The target is a DUF7674 domain-containing protein from Bacillota.

Target sequence: MKYCNLSKELIICIPELRTIYEQELELWDGEDPGAHNIFGDVLNPFLIQELRKNIKGELLERIFEFLEKMATSNDVLVKEVLGCTVLERIGDDKAILKKAEKYMKKETKKISEEIENGWRK

Starting nanobody (VHH), numbered sequentially rather than by an antibody scheme: DVQLVESGGGLVQPGGSLRLSCAASGFSVRWAILGWFRQAPGKEREFIGTILFLSGETWYAVSEKGRFTISRDNSKNTLYLQMNSLRPEDTAVYYCARARDNNRRDEPYYWGQGTLVTVSS

The predicted pose of the binder on its target:
Amino acid sequence: MKYCNLSKELIICIPELRTIYEQELELWDGEDPGAHNIFGDVLNPFLIQELRKNIKGELLERIFEFLEKMATSNDVLVKEVLGCTVLERIGDDKAILKKAEKYMKKETKKISEEIENGWRK
Amino acid sequence: DVQLVESGGGLVQPGGSLRLSCAASGFSVRWAILGWFRQAPGKEREFIGTILFLSGETWYAVSEKGRFTISRDNSKNTLYLQMNSLRPEDTAVYYCARARDNNRRDEPYYWGQGTLVTVSS
């Protein structure tokens, strides 16, 4: 998994995001938003809404499987999108974080805990 | 505790150079987005730029003209601002700051105390 393909791979794995993704591209008026903006403005609101529903399902499992692929990537830029944009945002709301932790796999959870321990001291 | 401690400010002649440092502690710095702001007397705080601490990738304000360079030292959890070709209008208090996330780089939620830079002939 490489940074330059990250947004494209996201939409392939989570096609439910396509409409929101296309709307986001229109806001950028032909410019490349970059992965941080796609994950921040497309994935994050969608993921948080799904976590609030508190409905166990295949969609959340697919999302967190994708996040774990990011967490295990050799590309440091991919890991930055996960940590700096996705996990930092989830940590803003402790109720959402608690729900997300049920889906986090090993490496995603390790990064999330590292971020949260830094804030709690 | 979260701490951002700026140093290296002082009096410098026009055309001179100065390097500011920001020591960061009390949080997971490697997953953080850090940046520099400044506030001239009687003016609003102005965004200079940010750095993704893990990768070292930088983003500068559109108004920035290439005289300032942001860098970091991972081993010391330290952020730097190299300022060259200084002019009297660069006189300001310079702040190290932590951004909320990558999508809100110009909306930090924690600032250091600042370091004064005076450019005077």

All structures here are computer models, and their effects on binding are predicted rather than measured.

## Step 1: S55K

Ser55, in the binder's CDR2, hydrogen-bonds to target Glu80 through both backbone and side chain. In your view, is S55K a gain or a loss for binding?

It is a predicted loss, so the starting design remains the parent. The variant cannot be placed reliably on the target. Although lysine complements glutamate in charge, this spot probably needs a short hydrogen-bond donor.

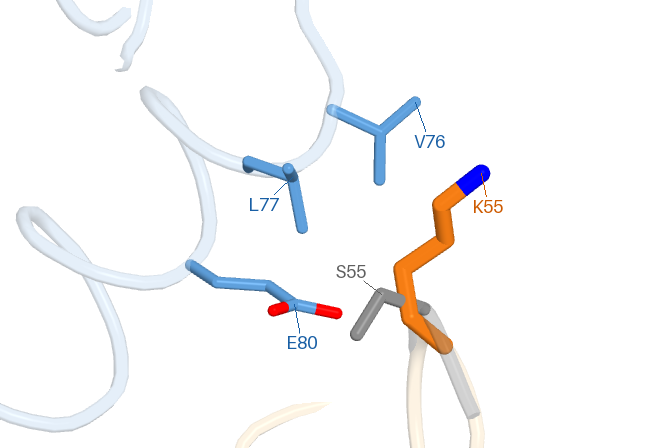
S55K beside target Val76, Leu77 and Glu80, with the old side chain gray, the new one orange and target residues blue. Each close-up shows one of several predicted models, with close polar atoms joined by dashes; only those that persist from model to model count as bonds in the text.

## Step 2: D106E

Asp106 in CDR3 has no consistent contact with the target. Does D106E leave the target bound more firmly than the parent does?

Yes, more firmly in the prediction, and this variant becomes the parent. Glu106 forms a salt bridge with target Arg89. Elsewhere, binder Arg105 pairs with target Asp41, and binder Tyr109 rests against and hydrogen-bonds to target Asp92. The extra methylene may improve reach and help the whole loop settle, so the gain need not rest on one bridge.

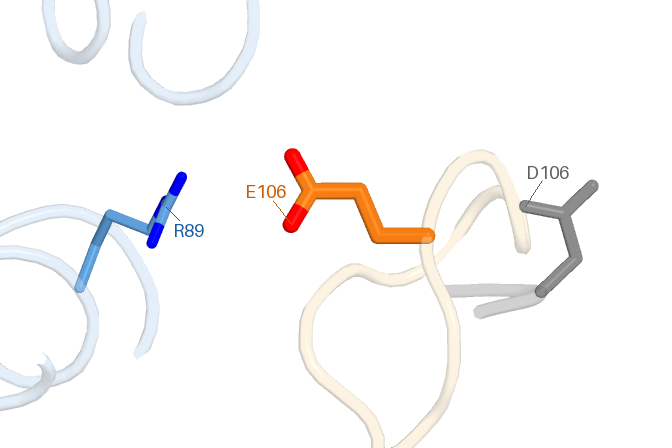
D106E near target Arg89, with the old binder laid onto the new pose.

## Step 3: W31T/N103H

Trp31 in CDR1 lies against target Lys79, Gly83, Ile111, Glu114 and Ile115 and hydrogen-bonds to Glu114. Asn103 in CDR3 hydrogen-bonds to target Asn37. After W31T/N103H, does the binder bind more or less avidly?

Far less avidly, according to the prediction, and both mutations are dropped. No dependable binding arrangement emerges. Threonine probably cannot cover the surface that the indole did, though this step cannot divide the blame between the mutations.

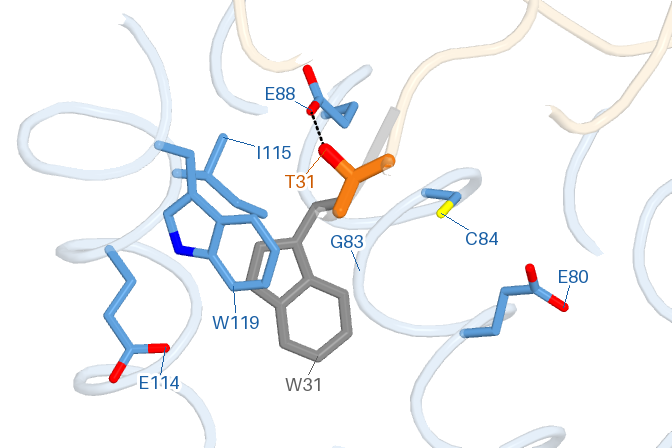
W31T with target residues including Gly83, Cys84, Glu114 and Ile115.

## Step 4: R30F/A32L

In CDR1, Arg30 forms a salt bridge with target Glu114, and Ala32 grazes target Cys84. Is R30F/A32L expected to increase affinity?

No; little change is expected, and the parent stays. Phe30 and Leu32 only brush Cys84, while Glu114 loses both the bridge and its packing with binder Trp31. The larger hydrophobic side chains seem to find little to bury, and the bridge may be worth little.

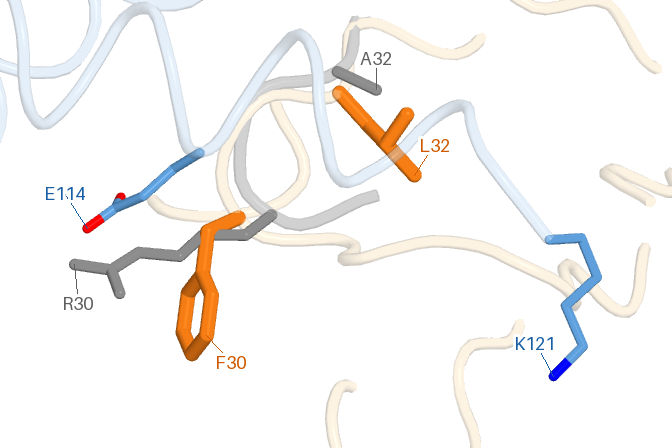
R30F/A32L with target Glu114 and Lys121.

## Step 5: A32S

A32S adds a hydroxyl to the binder alanine that skims target Cys84. What do you predict for complex formation?

It is predicted to be essentially unaffected, so the parent is retained. Ser32 meets Cys84 just as lightly, suggesting that the hydroxyl finds no useful partner. Binder Val2 and Asn102 gain contact with target Trp119 and His36, respectively, while binder Glu106 loses its bridge to target Arg89.

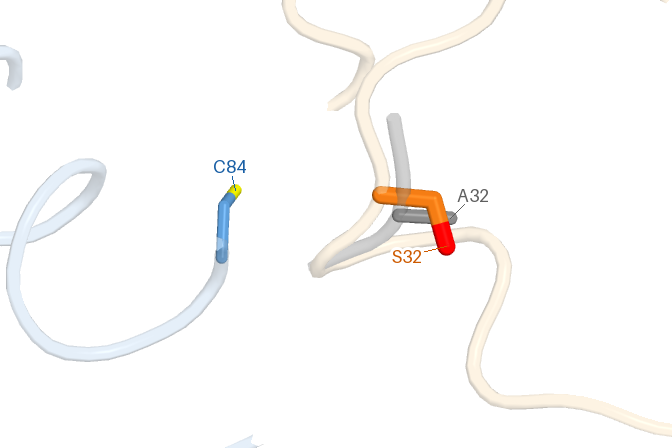
A32S beside target Cys84.

## Step 6: R105K

Arg105 in CDR3 forms salt bridges with target Glu24 and Asp41. Would you call R105K a gain or a loss for binding?

Neither; the prediction is a wash, and arginine stays. Lys105 pairs only with Asp41, and the bridge from binder Glu106 to target Arg89 disappears. A positive charge near this acidic patch may matter more than which side chain supplies it.

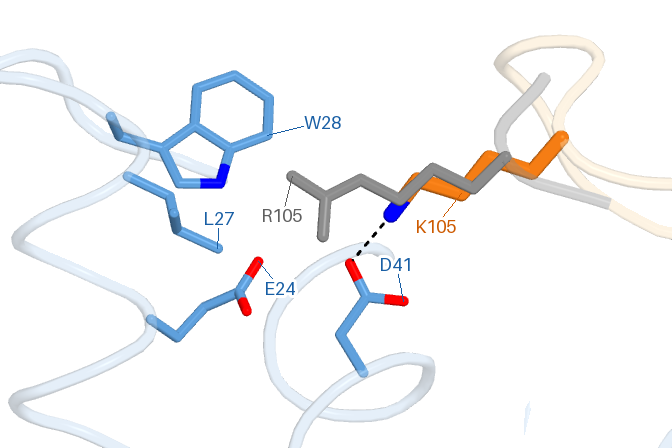
R105K with target Glu24, Leu27, Trp28 and Asp41.

## Step 7: S28I

Ser28 in CDR1 makes glancing contact with target Glu114, Ile115 and Gly118. Does S28I hold the target more firmly than the parent does?

No, about as firmly in the model, and it is not adopted. Ile28 does sit more fully against Glu114 and Gly118, but a glutamate and a glycine probably offer it little hydrophobic reward.

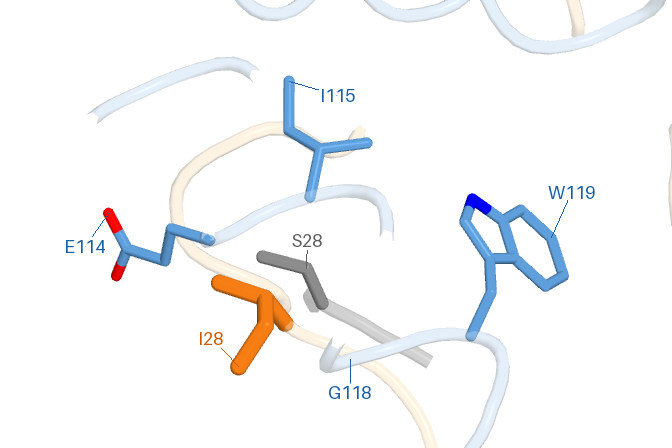
S28I with target Glu114, Ile115, Gly118 and Trp119.

## Step 8: W59S

Trp59 in CDR2 leans on target His36. After W59S, is the target bound more or less avidly?

Apparently neither; predicted binding is about the same, and the parent stands. Ser59 makes no lasting contact, while binder Phe27 gains packing with target Trp119, as does binder Arg105 with target Trp28. Either this tryptophan contributes little or the new contacts make up for it.

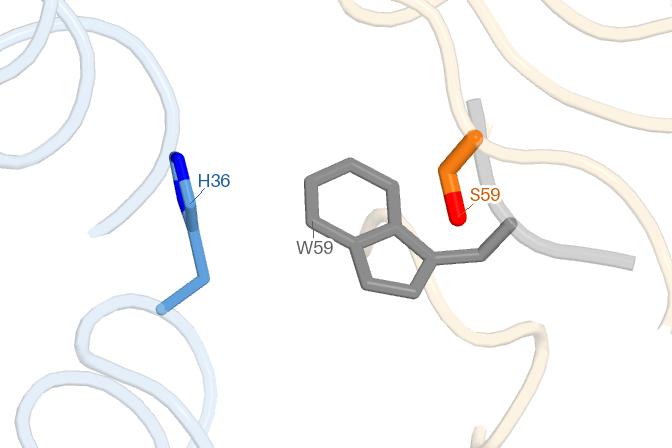
W59S beside target His36.

## Step 9: Y109D

Tyr109 in CDR3 hydrogen-bonds to the backbone of target Glu88, and both touches and hydrogen-bonds to target Asp92. Should Y109D be expected to raise affinity?

Yes, a large increase is expected, and the variant becomes the parent. Asp109 has no regular target partner, but binder Val2 and Phe27 now both meet target Trp119. Removing the bulky ring may let the binder seat better. Each of those contacts has appeared separately without a net benefit, however, so they do not fully explain the gain.

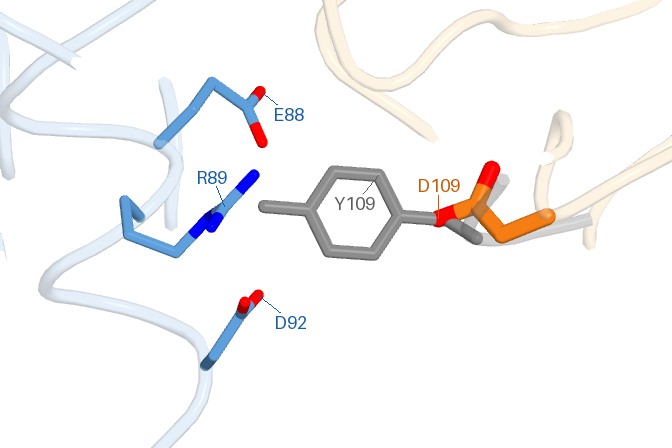
Y109D with target Glu88, Arg89 and Asp92.

## Step 10: L52G/E57R

In CDR2, Leu52 fits against target His36 and Glu80, and Glu57 lies on target Leu77. How do you predict L52G/E57R affects complex formation?

Complex formation is predicted to be strongly disfavored, and the parent is kept. The model finds no convincing placement for the binder. Glycine removes a packing side chain and adds flexibility, while arginine reverses a charge; either or both could unsettle CDR2.

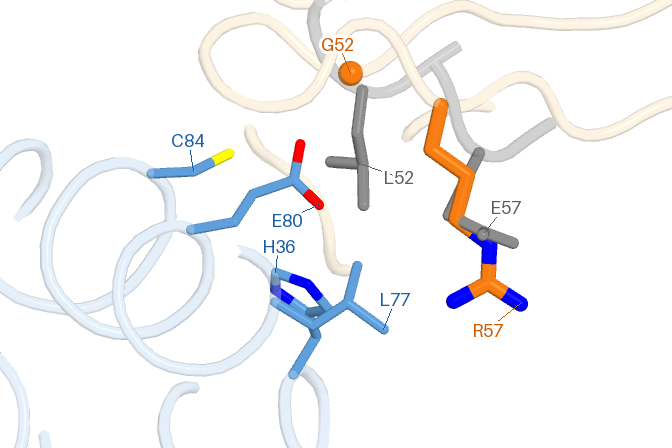
L52G/E57R with target His36, Leu77, Glu80 and Cys84.

## Step 11: R30I

The parent still has Arg30 paired with target Glu114. Do you see R30I as a gain or a loss for binding?

It is a predicted gain and is carried forward. Ile30 has no persistent target contact, and binder Trp31 loses its packing with Glu114 while keeping the hydrogen bond. These contacts do not explain the improvement. Together with R30F/A32L, the result suggests that the salt bridge is dispensable, perhaps because it scarcely repays the cost of shedding water.

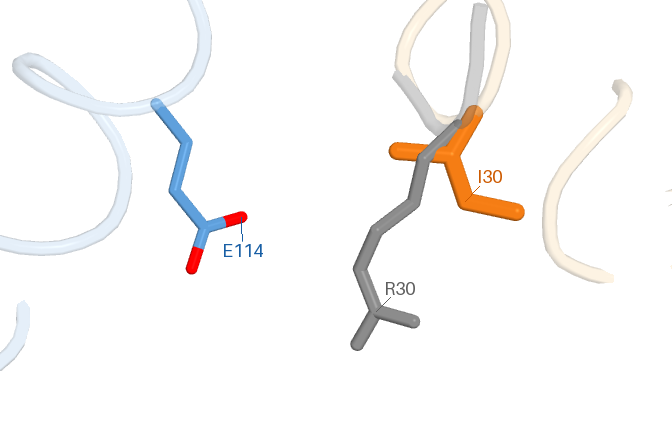
R30I beside target Glu114.

## Step 12: A32S/N102P

Binder Ala32 just reaches target Cys84, and Asn102 in CDR3 lightly touches target His36 and Asn37. Does A32S/N102P leave the target more firmly bound?

Yes, firmer binding is predicted, and both mutations join the parent. Pro102 rests on His36. Ser32 still only grazes Cys84, but its neighbor Ile33 gains packing there. Binder Asn103 loses its packing with Asn37 and a hydrogen bond to target Asp41, and binder Arg105 loses packing with Asp41.

Since A32S alone is neutral on an earlier parent, proline is the likelier contributor. Its ring may stiffen CDR3 while offering His36 a nonpolar surface.

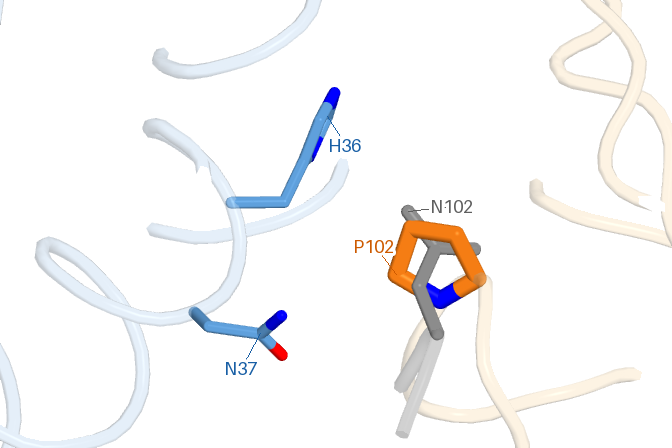
N102P with target His36 and Asn37.

## Step 13: L52H/R105N

Binder Leu52 contacts target His36 and Glu80. Binder Arg105 bridges to target Glu24 and Asp41 and lies against target Trp28. After L52H/R105N, is binding more or less avid?

Less avid, by the prediction, so the parent is unchanged. His52 keeps leucine's partners, hydrogen-bonds to His36 and reaches target Cys84, whereas Asn105 loses hold of the target. Binder Leu54 gains contact with target Lys79 but loses its backbone hydrogen bond to Glu80, and binder Arg100 gains one to target Arg89. The lost charge, the disturbed CDR2 or both could be responsible.

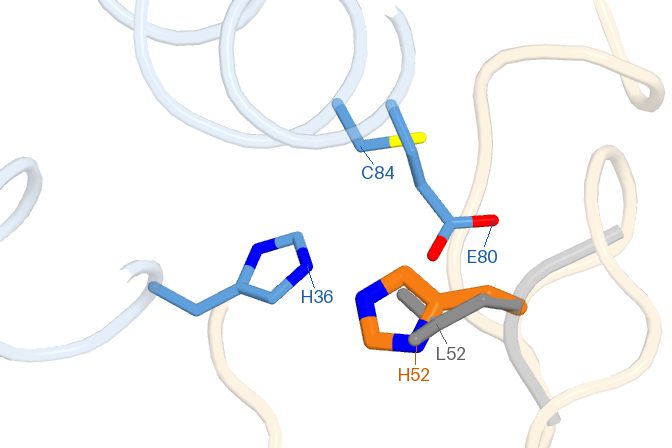
L52H with target His36, Glu80 and Cys84.

## Step 14: W31I

In this parent, Trp31 covers target Lys79, Gly83, Ile111 and Ile115 and hydrogen-bonds to target Glu114. Is an increase in affinity expected from W31I?

No; a large decrease is expected, and tryptophan stays. Ile31 touches only target Gly83 and Cys84, and the binder shifts. Its Arg105 and Glu106 lose their salt bridges to target Glu24, Asp41 and Arg89. Hydrophobicity alone seems insufficient, and the broad indole may help position the whole binder.

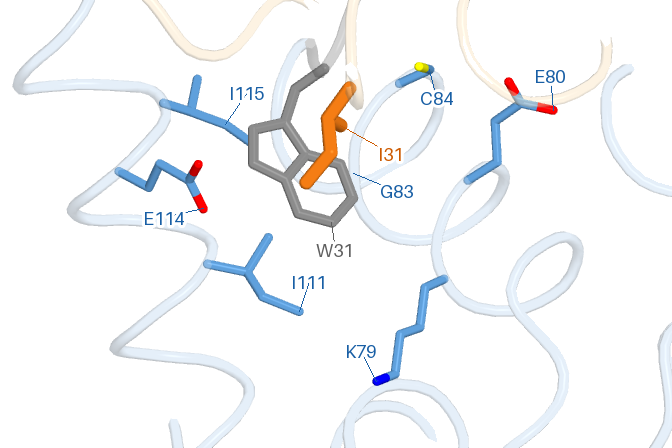
W31I among target residues including Gly83, Cys84, Ile111 and Ile115.

## Step 15: W31Y

W31Y puts a phenol in place of the indole that spans target Lys79, Gly83, Ile111 and Ile115 and bonds to Glu114. What is your prediction for complex formation?

It is predicted to be disfavored, though less severely than with isoleucine, and the parent remains. Tyr31 lies against Gly83, Ile111, Glu114 and Ile115 but lacks the hydrogen bond and misses Lys79, which binder Leu54 now touches. A smaller aromatic ring appears to do only part of tryptophan's job.

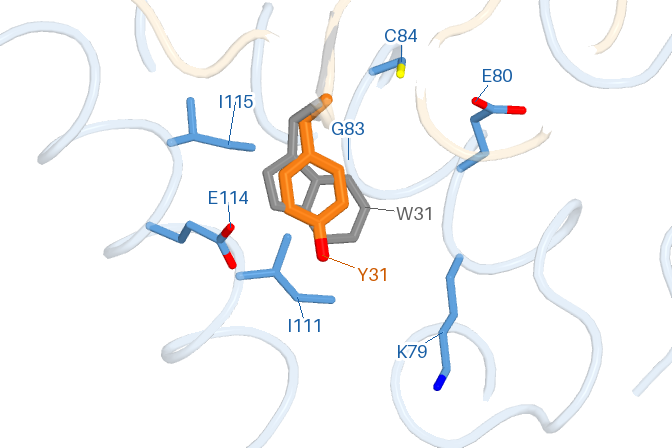
W31Y among target residues including Lys79, Gly83, Ile111, Glu114 and Ile115.

## Step 16: W31N

Binder Trp31 combines broad packing with a hydrogen bond to target Glu114, and W31N exchanges it for a small amide. Would you judge that a gain or a loss for binding?

It is a large predicted loss and is not kept. Asn31 still hydrogen-bonds to Glu114, but its packing shrinks to target Ile115 alone. Since tyrosine fares better without that bond, aromatic coverage probably matters more.

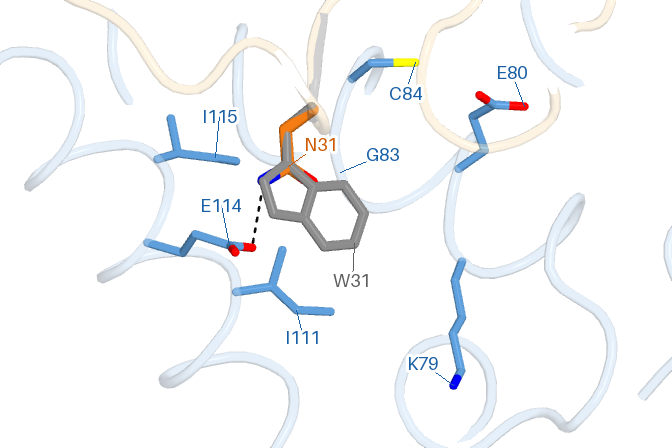
W31N among target residues including Gly83, Ile111, Glu114 and Ile115.

## Step 17: L52H

Here Leu52, which sits against target His36 and Glu80, changes while binder Arg105 stays in place. Does L52H alone leave the target bound more firmly than the parent does?

No, less firmly in the prediction, so leucine is retained. His52 again hydrogen-bonds to His36 and contacts target His36, Glu80 and Cys84. Binder Ile33 loses its packing with Cys84, and binder Leu54 again gains target Lys79 while losing its backbone bond to Glu80. The rigid, polar ring may make its own contacts at its neighbors' expense. This mutation suffices for a setback, leaving the separate cost of R105N unknown.

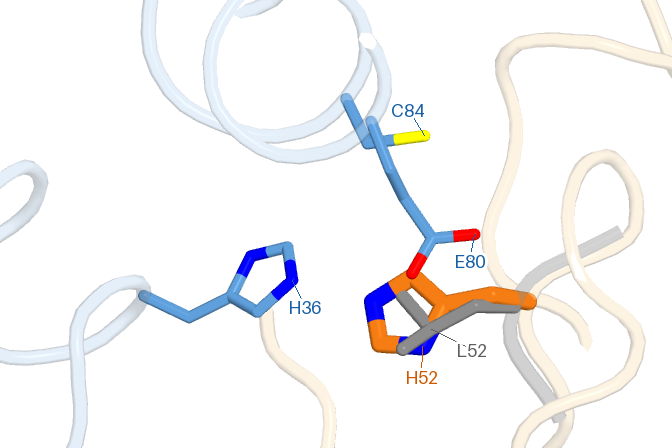
The single mutation L52H with target His36, Glu80 and Cys84.

## The best design and what the target wants

The highest-ranked design comes from step 12 and carries R30I/A32S/N102P/D106E/Y109D. Its predicted binding is far better than that of the starting design, and its interface is modeled with confidence.

Final sequence: DVQLVESGGGLVQPGGSLRLSCAASGFSVIWSILGWFRQAPGKEREFIGTILFLSGETWYAVSEKGRFTISRDNSKNTLYLQMNSLRPEDTAVYYCARARDPNRREEPDYWGQGTLVTVSS

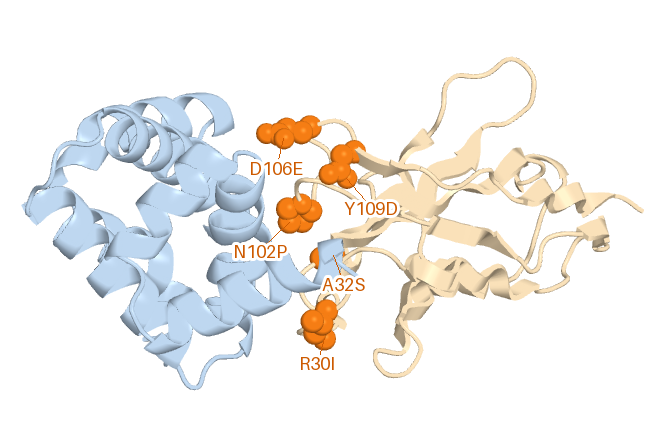
The final complex, with the target pale blue, the binder pale orange and side chains that differ from the start as orange spheres.

The predictions most clearly favor tryptophan at binder position 31, spread over target Lys79, Gly83, Ile111 and Ile115 and hydrogen-bonded to Glu114. In CDR2 they favor leucine at 52 against target His36 and Glu80, and a small serine at 55, which joins the backbone of Leu54 in hydrogen-bonding to Glu80.

In CDR3, the favored design sets Pro102 against target His36 and matches charges. Binder Arg105 meets target Glu24 and Asp41, with lysine tolerated at that position, and binder Glu106 meets target Arg89. Binder Arg98 and Arg100 pair with target Glu88 and Asp92, while binder Val2, Phe27, Arg98 and Tyr110 gather around target Trp119, though no step mutates these residues. Isoleucine at 30 and aspartate at 109 are preferred to residues that touch the target more, so added contact is an unreliable guide.

The predictions argue against smaller side chains at binder position 31, especially nonaromatic ones, and against histidine at 52, lysine at 55 and the combination L52G/E57R.